The target was a bacterial DUF4406 domain-containing protein.

Target sequence: MRLYLAGPMTGYPDYNYPAFFAAADALRHAGYTILNPADIGLHPTWTWADYMRVGLDTLTTHAEAVAVLPGWEASRGARLEVRLARRLGLRVHTVFTWHALTPLFIPRRFTWSASAASVARILDSQ

Starting minibinder sequence: SAEERRKREILQAYLDEMTEVERELIAAGMEPEVRSPGPSGESYLSDEEQERLLRAIDEAAEAAQ

The two are predicted to dock like this:
């Protein structure tokens, strides 16, 4: 399940990139696929609108839901992203809530040592 | 599909409004400041321009229903 991260960047230490990367790591370990705006990186010639165009296209084209970081309500960019996501019918939850919802959205994964046949035998042995 | 077209219409209406806001700033003699980062962060936009963009999203969503 592909989650787009939305949260404040401007006005935070290091543009809040550590919080974005930490959230991405936590949710990826839970089994989500994360679309992280902090991965866009720094583009010295870009305006704010250039970043938003890339982010909104990613959100509209690839995201299945949105995870919000603390402070998103005061962020102009994050509020636009959340408004669009809700109008697109996407679920919007906090990073904490998505982590808690993992059993509902992330199927039990095959282990690296399991084949399809081995997994089928495990499921049938119940 | 009809749902994919609806989503692209909503996005396009927002992108068009962003473009118009930038053109108005340039015409007023204010060039967009080059910013090192700024994805979903703050901008040079006023509160009125922010509300204008939020309205554009809502109006496009209503029109696409």
């Amino acid at each position: 399940m592909r989650l787009y991260l939305a949260g404040p960047m401007t006005g935070y230490p290091d543009y809040n990139y550590p919080a974005f990367f930490a959230a991405a790591d936590a949710l990826r370990h839970a089994g989500y696929t994360i679309l992280n705006p902090a991965d866009i990186g720094l583009h010295p010639t870009w305006t704010w609108a250039d970043y938003m165009r890339v982010g909104l296209d990613t959100l509209t084209t690839h995201a299945e839901a949105v995870a919000v970081l603390p402070g998103w309500e005061a962020s102009r960019g994050a509020r636009l992203e959340v408004r669009l996501a809700r109008r697109l019918g996407l679920r919007v939850h906090t990073v904490f809530t998505w982590h808690a919802l993992t059993p509902l959205f992330i199927p039990r994964r095959f282990t690296w040592s399991a084949s399809a046949a081995s997994v089928a035998r495990i499921l049938d042995s119940q | 599909s009809a749902e994919e077209r609806r989503k692209r219409e909503i996005l396009q209406a927002y992108l068009d409004e962003m473009t118009e806001v930038e053109r108005e700033l340039i015409a007023a003699g204010m060039e967009p400041e080059v910013r090192s980062p700024g994805p979903s962060g703050e901008s040079y936009l006023s509160d009125e321009e922010q509300e204008r963009l939020l309205r554009a999203i809502d109006e496009a969503a209503e029109a696409a229903q």

None of these binders was made or assayed, so every structure and every effect on binding is a prediction.

## Step 1: Gly38Asn

Gly38Asn, in the loop between the binder's two helices, was predicted to be strongly deleterious. Gly38 had only grazed target Tyr51, and the variant could not be placed reliably on the target. The loop may have needed glycine's small size or backbone freedom. The starting design remained the baseline.

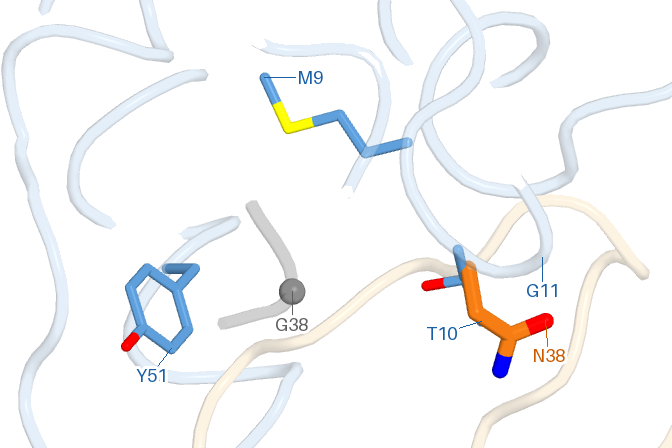
Gly38Asn, laid onto the earlier pose near target Met9, Thr10 and Tyr51, with the old side chain gray, the new one orange and target residues blue. In every panel, a dashed line is a polar contact in that particular model; the text goes by what most predictions agree on, which may be fewer bonds.

## Step 2: Glu42Ser

With the loop substitution Glu42Ser, predicted binding was reduced. Glu42 had rested against target Thr10, hydrogen-bonded to it through its own backbone, and also bonded to the backbone of target Arg76. Serine may have been too short to span both sites, although the variant's pose was too uncertain to tell. It was discarded.

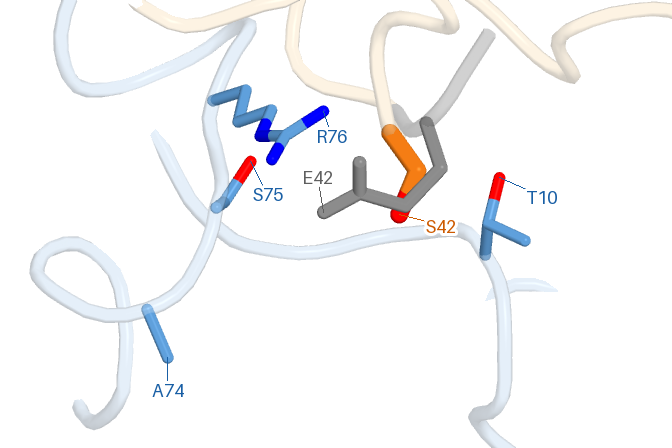
Glu42Ser near target Thr10, Ser75 and Arg76.

## Step 3: Gly38Asn/Ser40Pro/Ser43Val

The loop variant Gly38Asn/Ser40Pro/Ser43Val was predicted to bind far more weakly. In the baseline, binder Ser40 hydrogen-bonded to target Gly7 and Ser75, and binder Ser43 lay against target Trp48. No reliable pose emerged, and the variant was dropped. Because Gly38Asn alone had been damaging, this step said little about the other two substitutions.

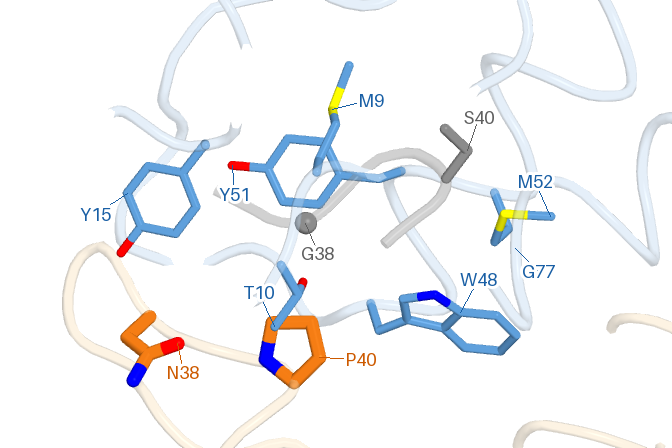
Gly38Asn and Ser40Pro, laid onto the earlier pose near target Met9, Thr10, Trp48 and Tyr51.

## Step 4: Leu45Phe/Gln50Phe/Leu54Tyr

Leu45Phe/Gln50Phe/Leu54Tyr, spanning the loop and second helix, improved predicted binding. Like the leucine before it, Phe45 contacted target Trp48 and made a backbone hydrogen bond to target Arg76. Phe50 lay against both residues, giving up glutamine's contact with target Leu80 and its hydrogen bond to the Arg76 backbone. Tyr54 now supplied a bond to that backbone, and added target Arg79 to leucine's contacts with Leu80 and Arg83.

Aromatic rings pack well against tryptophan and arginine, which may have outweighed the loss of hydrogen bonds from binder Thr19 and Ser40. No single substitution could be credited, and all three entered the baseline.

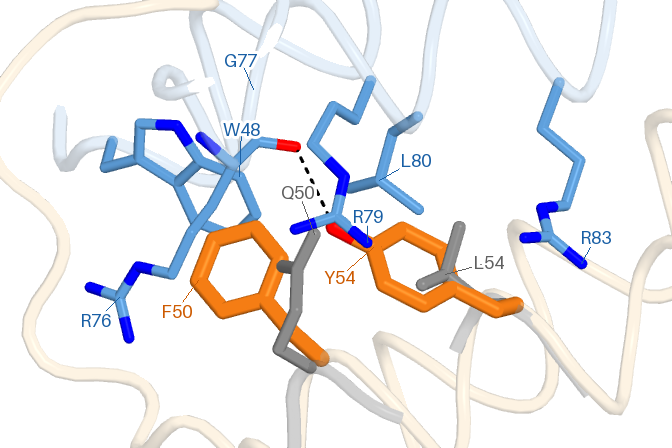
Gln50Phe and Leu54Tyr among target Trp48, Arg76, Arg79, Leu80 and Arg83.

## Step 5: Gly38Met/Gly41Val/Asp58Glu

Predicted affinity fell sharply with Gly38Met/Gly41Val/Asp58Glu. Both loop glycines had lightly touched target Met9 and Trp48, while Asp58, in the second helix, had formed salt bridges with target Arg83 and Arg87. Glutamate preserved the charge, so crowding or stiffening of the loop seemed the likelier cause, but there was no dependable pose to check. The baseline stood.

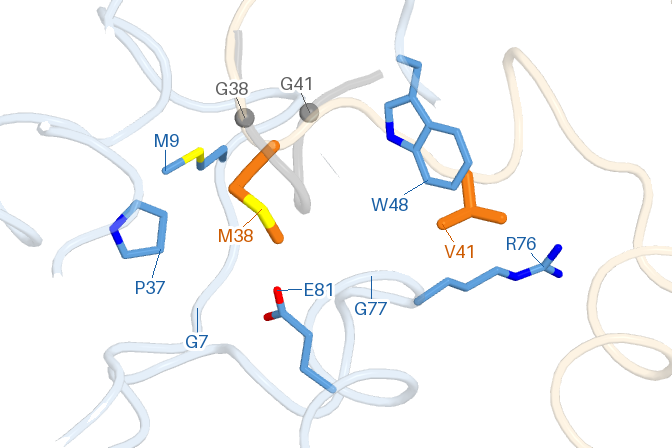
Gly38Met and Gly41Val near target Gly7, Met9, Trp48 and Arg76.

## Step 6: Ser40Pro

On its own, Ser40Pro was predicted to be deleterious. This loop serine had hydrogen-bonded to the backbone of target Gly7 and touched Met9. Proline, with neither a hydroxyl nor a backbone NH, lay against target Trp48 and Tyr51 instead, and binder Glu42 lost its backbone bond to target Thr10. The new packing apparently did not compensate, and serine was retained.

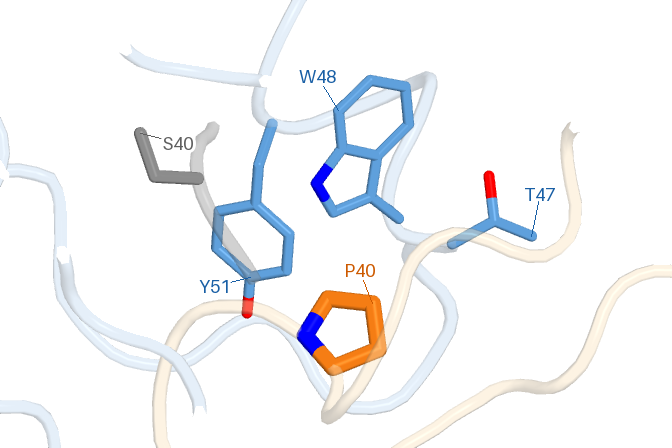
Ser40Pro near target Thr47, Trp48 and Tyr51, with the old binder laid onto the new pose.

## Step 7: Arg6Leu/Leu15Ala/Glu22Arg

Predicted binding was much weaker with Arg6Leu/Leu15Ala/Glu22Arg, all in the first helix. Leu6 exchanged arginine's hydrogen bond to the backbone of target Arg87 for contact with target Leu88. Ala15 lost leucine's packing against target Arg53, and Arg22 lost glutamate's salt bridge to the same residue. Stripping Arg53 of two partners while placing a like charge nearby was plausibly costly, though the effects could not be separated. None was kept.

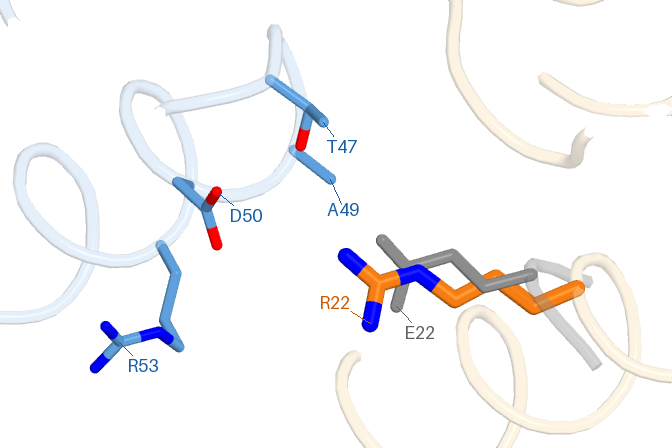
Glu22Arg near target Thr47, Ala49, Asp50 and Arg53.

## Step 8: Pro37Gly/Ser40Pro/Phe50Met

Pro37Gly/Ser40Pro/Phe50Met lowered predicted affinity. In the loop, Pro37 had nestled among target Tyr15, Tyr17 and Tyr51, whereas glycine made no lasting contact. Pro40 lost the bond to target Gly7 but touched Met9 and Tyr51 and made a backbone bond to Thr10. In the second helix, Met50 kept phenylalanine's contacts and added target Leu80. Ser40Pro had already been unfavorable alone, so the cost of the others was unclear. The baseline was unchanged.

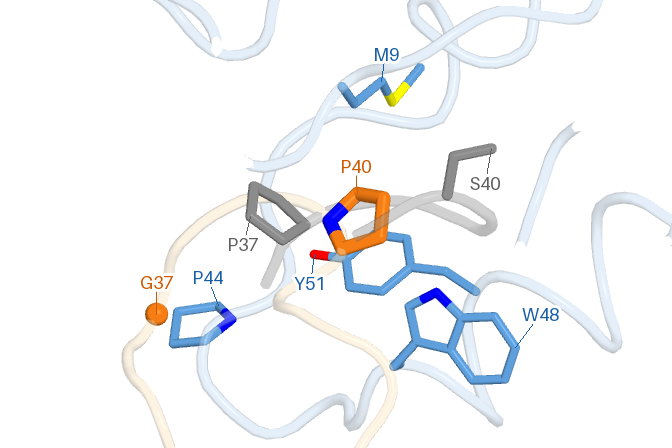
Pro37Gly and Ser40Pro near target Met9, Pro44, Trp48 and Tyr51, with the old binder laid onto the new pose.

## Step 9: Met18Ile

Met18Ile, in the first helix, was predicted to be beneficial. Methionine had reached target Ala49, Met52 and Arg53, while isoleucine touched only Ala49. However, binder Leu11 gained contact with target Asp57, binder Leu15 reached target Leu56, and binder Thr19 recovered its hydrogen bond to target Arg53. The shorter side chain may have let the helix settle more closely. Ile18 joined the baseline.

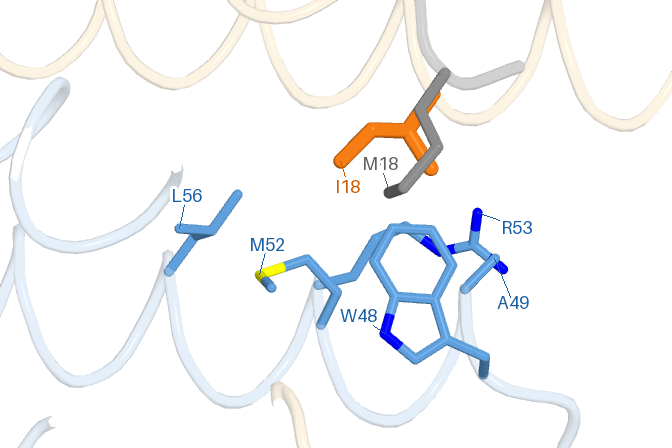
Met18Ile near target Ala49, Met52, Arg53 and Leu56.

## Step 10: Ser40Pro

On the new baseline, Ser40Pro greatly reduced predicted binding. Here the loop serine hydrogen-bonded to target Gly7, Thr10 and Ala78 and packed against Pro8 and Met9. Proline touched only target Trp48, and neighboring binder Pro39 lost its backbone bond to that residue. The penalty probably exceeded that in step 6 because serine had more bonds to lose. The substitution was rejected.

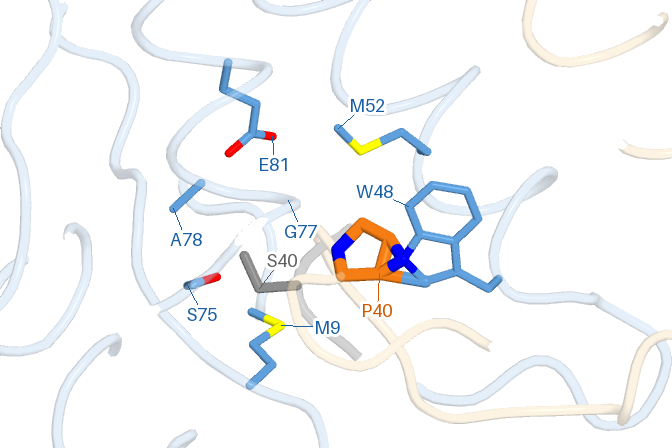
Ser40Pro near target Met9, Trp48, Ser75 and Ala78.

## Step 11: Pro39Gly/Ser40Pro/Ser43Val

Pro39Gly/Ser40Pro/Ser43Val was predicted to be highly deleterious. Binder Pro39 had packed against target Pro37, Ile40, Tyr51 and Met52, next to the hydrogen bonds of binder Ser40, and binder Ser43 had touched target Trp48. The altered loop gave no trustworthy pose, and Ser40Pro alone could have accounted for the decline. The variant was set aside.

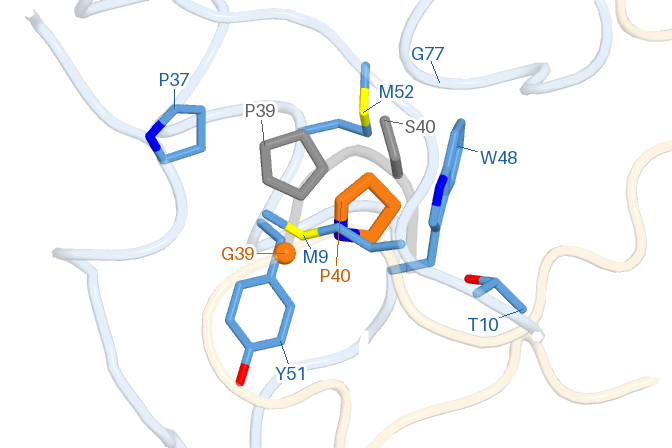
Pro39Gly and Ser40Pro near target Met9, Thr10, Trp48, Tyr51 and Met52.

## Step 12: Pro37Ser

With Pro37Ser in the loop, predicted affinity fell steeply. Proline had contacted target Tyr15, Leu42 and Tyr51. Serine kept only Tyr15 and added a backbone hydrogen bond to target Tyr17, while contacts shifted along the first helix. Proline's rigid, nonpolar ring probably suited this aromatic patch and helped shape the loop, so it stayed.

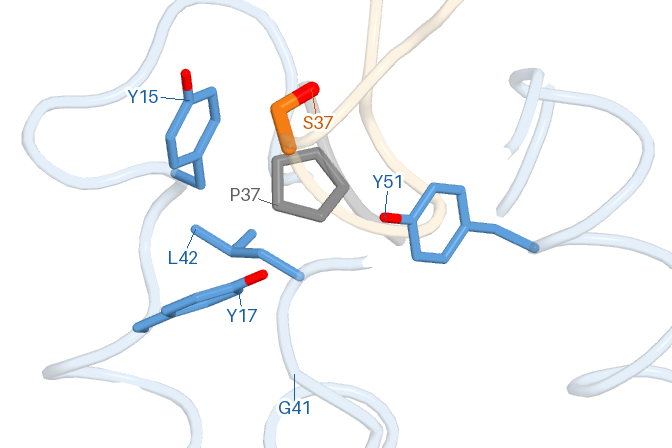
Pro37Ser among target Tyr15, Tyr17, Leu42 and Tyr51.

## Step 13: Ser43Val

Ser43Val alone was predicted to bind much more weakly. Both side chains lay against target Trp48, but with valine, binder Ser40 lost its hydrogen bonds to target Thr10 and Ala78. The branched side chain may have distorted the loop, disturbing a neighbor while keeping its own contact. Ser43 was retained.

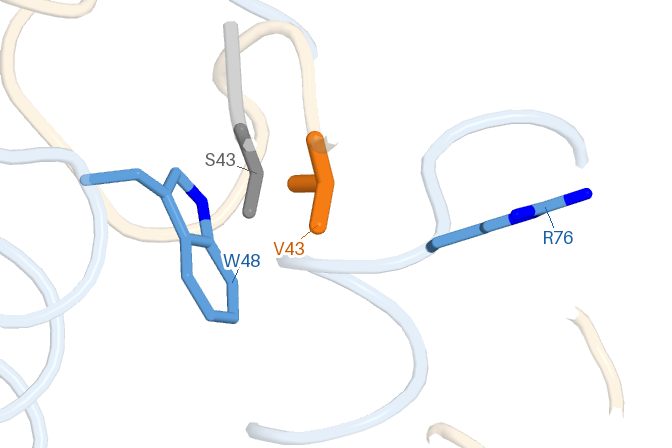
Ser43Val beside target Trp48 and Arg76.

## Step 14: Tyr14Leu

Predicted binding was stronger with Tyr14Leu in the first helix. Leucine contacted target Leu56 and Leu80, just as tyrosine had. Elsewhere, binder Glu22 gained contact with target Ala49 as binder Ile18 lost it, and binder Pro39 reached target Met9. A compact aliphatic side chain may have fitted the two target leucines better, but the contacts did not clearly explain the gain. This variant became the baseline.

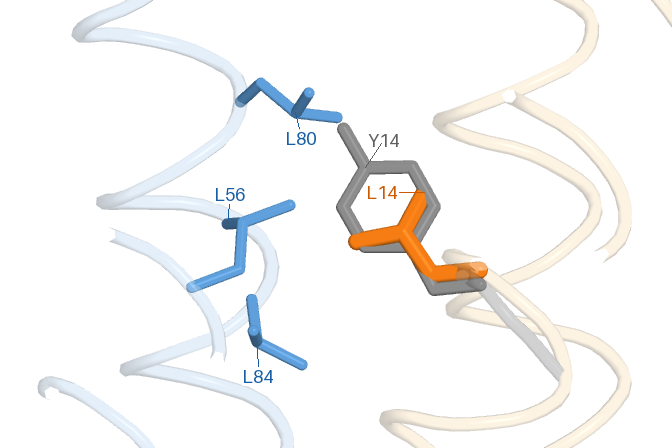
Tyr14Leu near target Leu56, Leu80 and Leu84.

## Step 15: Pro39Gly/Ser40Pro/Glu42Ser

Pro39Gly/Ser40Pro/Glu42Ser left predicted binding essentially unchanged. Gly39 lost proline's contact with target Met9, but Pro40 packed against Met9, Tyr15, Tyr17 and Tyr51. Ser42 took over the backbone bond to target Thr10 from binder Ser40, whereas Glu42 had hardly touched the target. Ser40Pro and Glu42Ser had each been deleterious earlier, but this baseline loop had fewer bonds to lose, and the substitutions may have compensated for one another. They were not adopted.

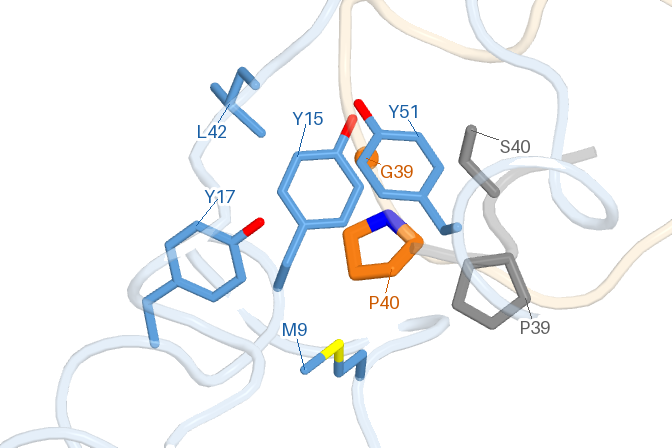
Pro39Gly and Ser40Pro near target Met9, Tyr15, Tyr17 and Tyr51, with the old binder laid onto the new pose.

## Step 16: Ala61Gly

Ala61Gly, late in the second helix, was predicted to be neutral. Glycine gave up most of alanine's contact with target Arg87, while binder Ile10 gained contact with that residue, perhaps offsetting the loss. The baseline kept alanine.

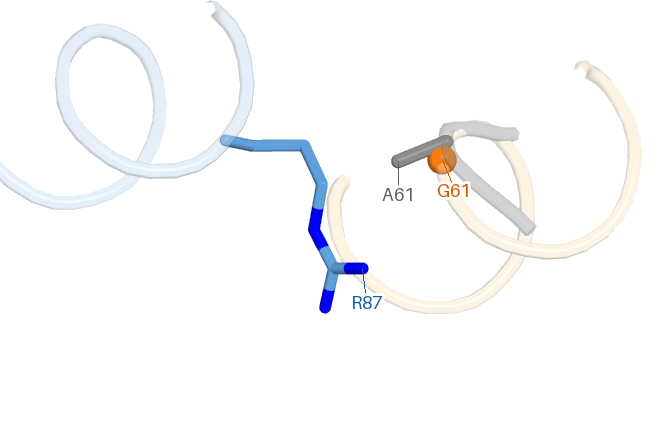
Ala61Gly beside target Arg87.

## The final design

The best design was the baseline from step 14, carrying Tyr14Leu/Met18Ile/Leu45Phe/Gln50Phe/Leu54Tyr. It was predicted to bind far more tightly than the starting design, with a confidently modelled interface.

Final sequence: SAEERRKREILQALLDEITEVERELIAAGMEPEVRSPGPSGESYFSDEEFERLYRAIDEAAEAAQ

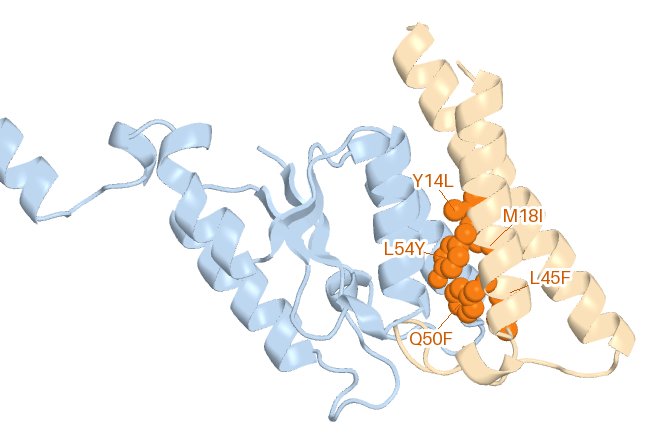
The final complex, with the target pale blue, the binder pale orange and the side chains that differ from the start as orange spheres.

## What the target wants from a binder

On the binder's first helix, the predictions favored aliphatic side chains: Ile10, Leu11 and Leu14 covered target Leu88, Leu56 and Leu80. Isoleucine was preferred to methionine at position 18, although it ended without a steady contact. Binder Leu15, Thr19 and Glu22 surrounded target Arg53, and binder Arg8 paired with target Asp57.

At the end of the loop and on the second helix, the predictions favored aromatics as a group, with Phe45 and Phe50 against target Trp48 and Tyr54 against target Leu80 and Arg83. Binder Ile57 packed against target Leu84. Acidic Asp47 and Asp58 matched target Arg76, Arg83 and Arg87, while the methyl group of binder Ala61 appeared dispensable.

Within the loop, the predictions favored proline at position 37, against the target's tyrosines, glycine at 38, and small serines at 40 and 43, with Ser40 bonded to target Thr10. They argued against larger residues at the loop glycines, valine at 43, proline at 40 without accompanying loop changes, and removing the binder's partners for target Arg53.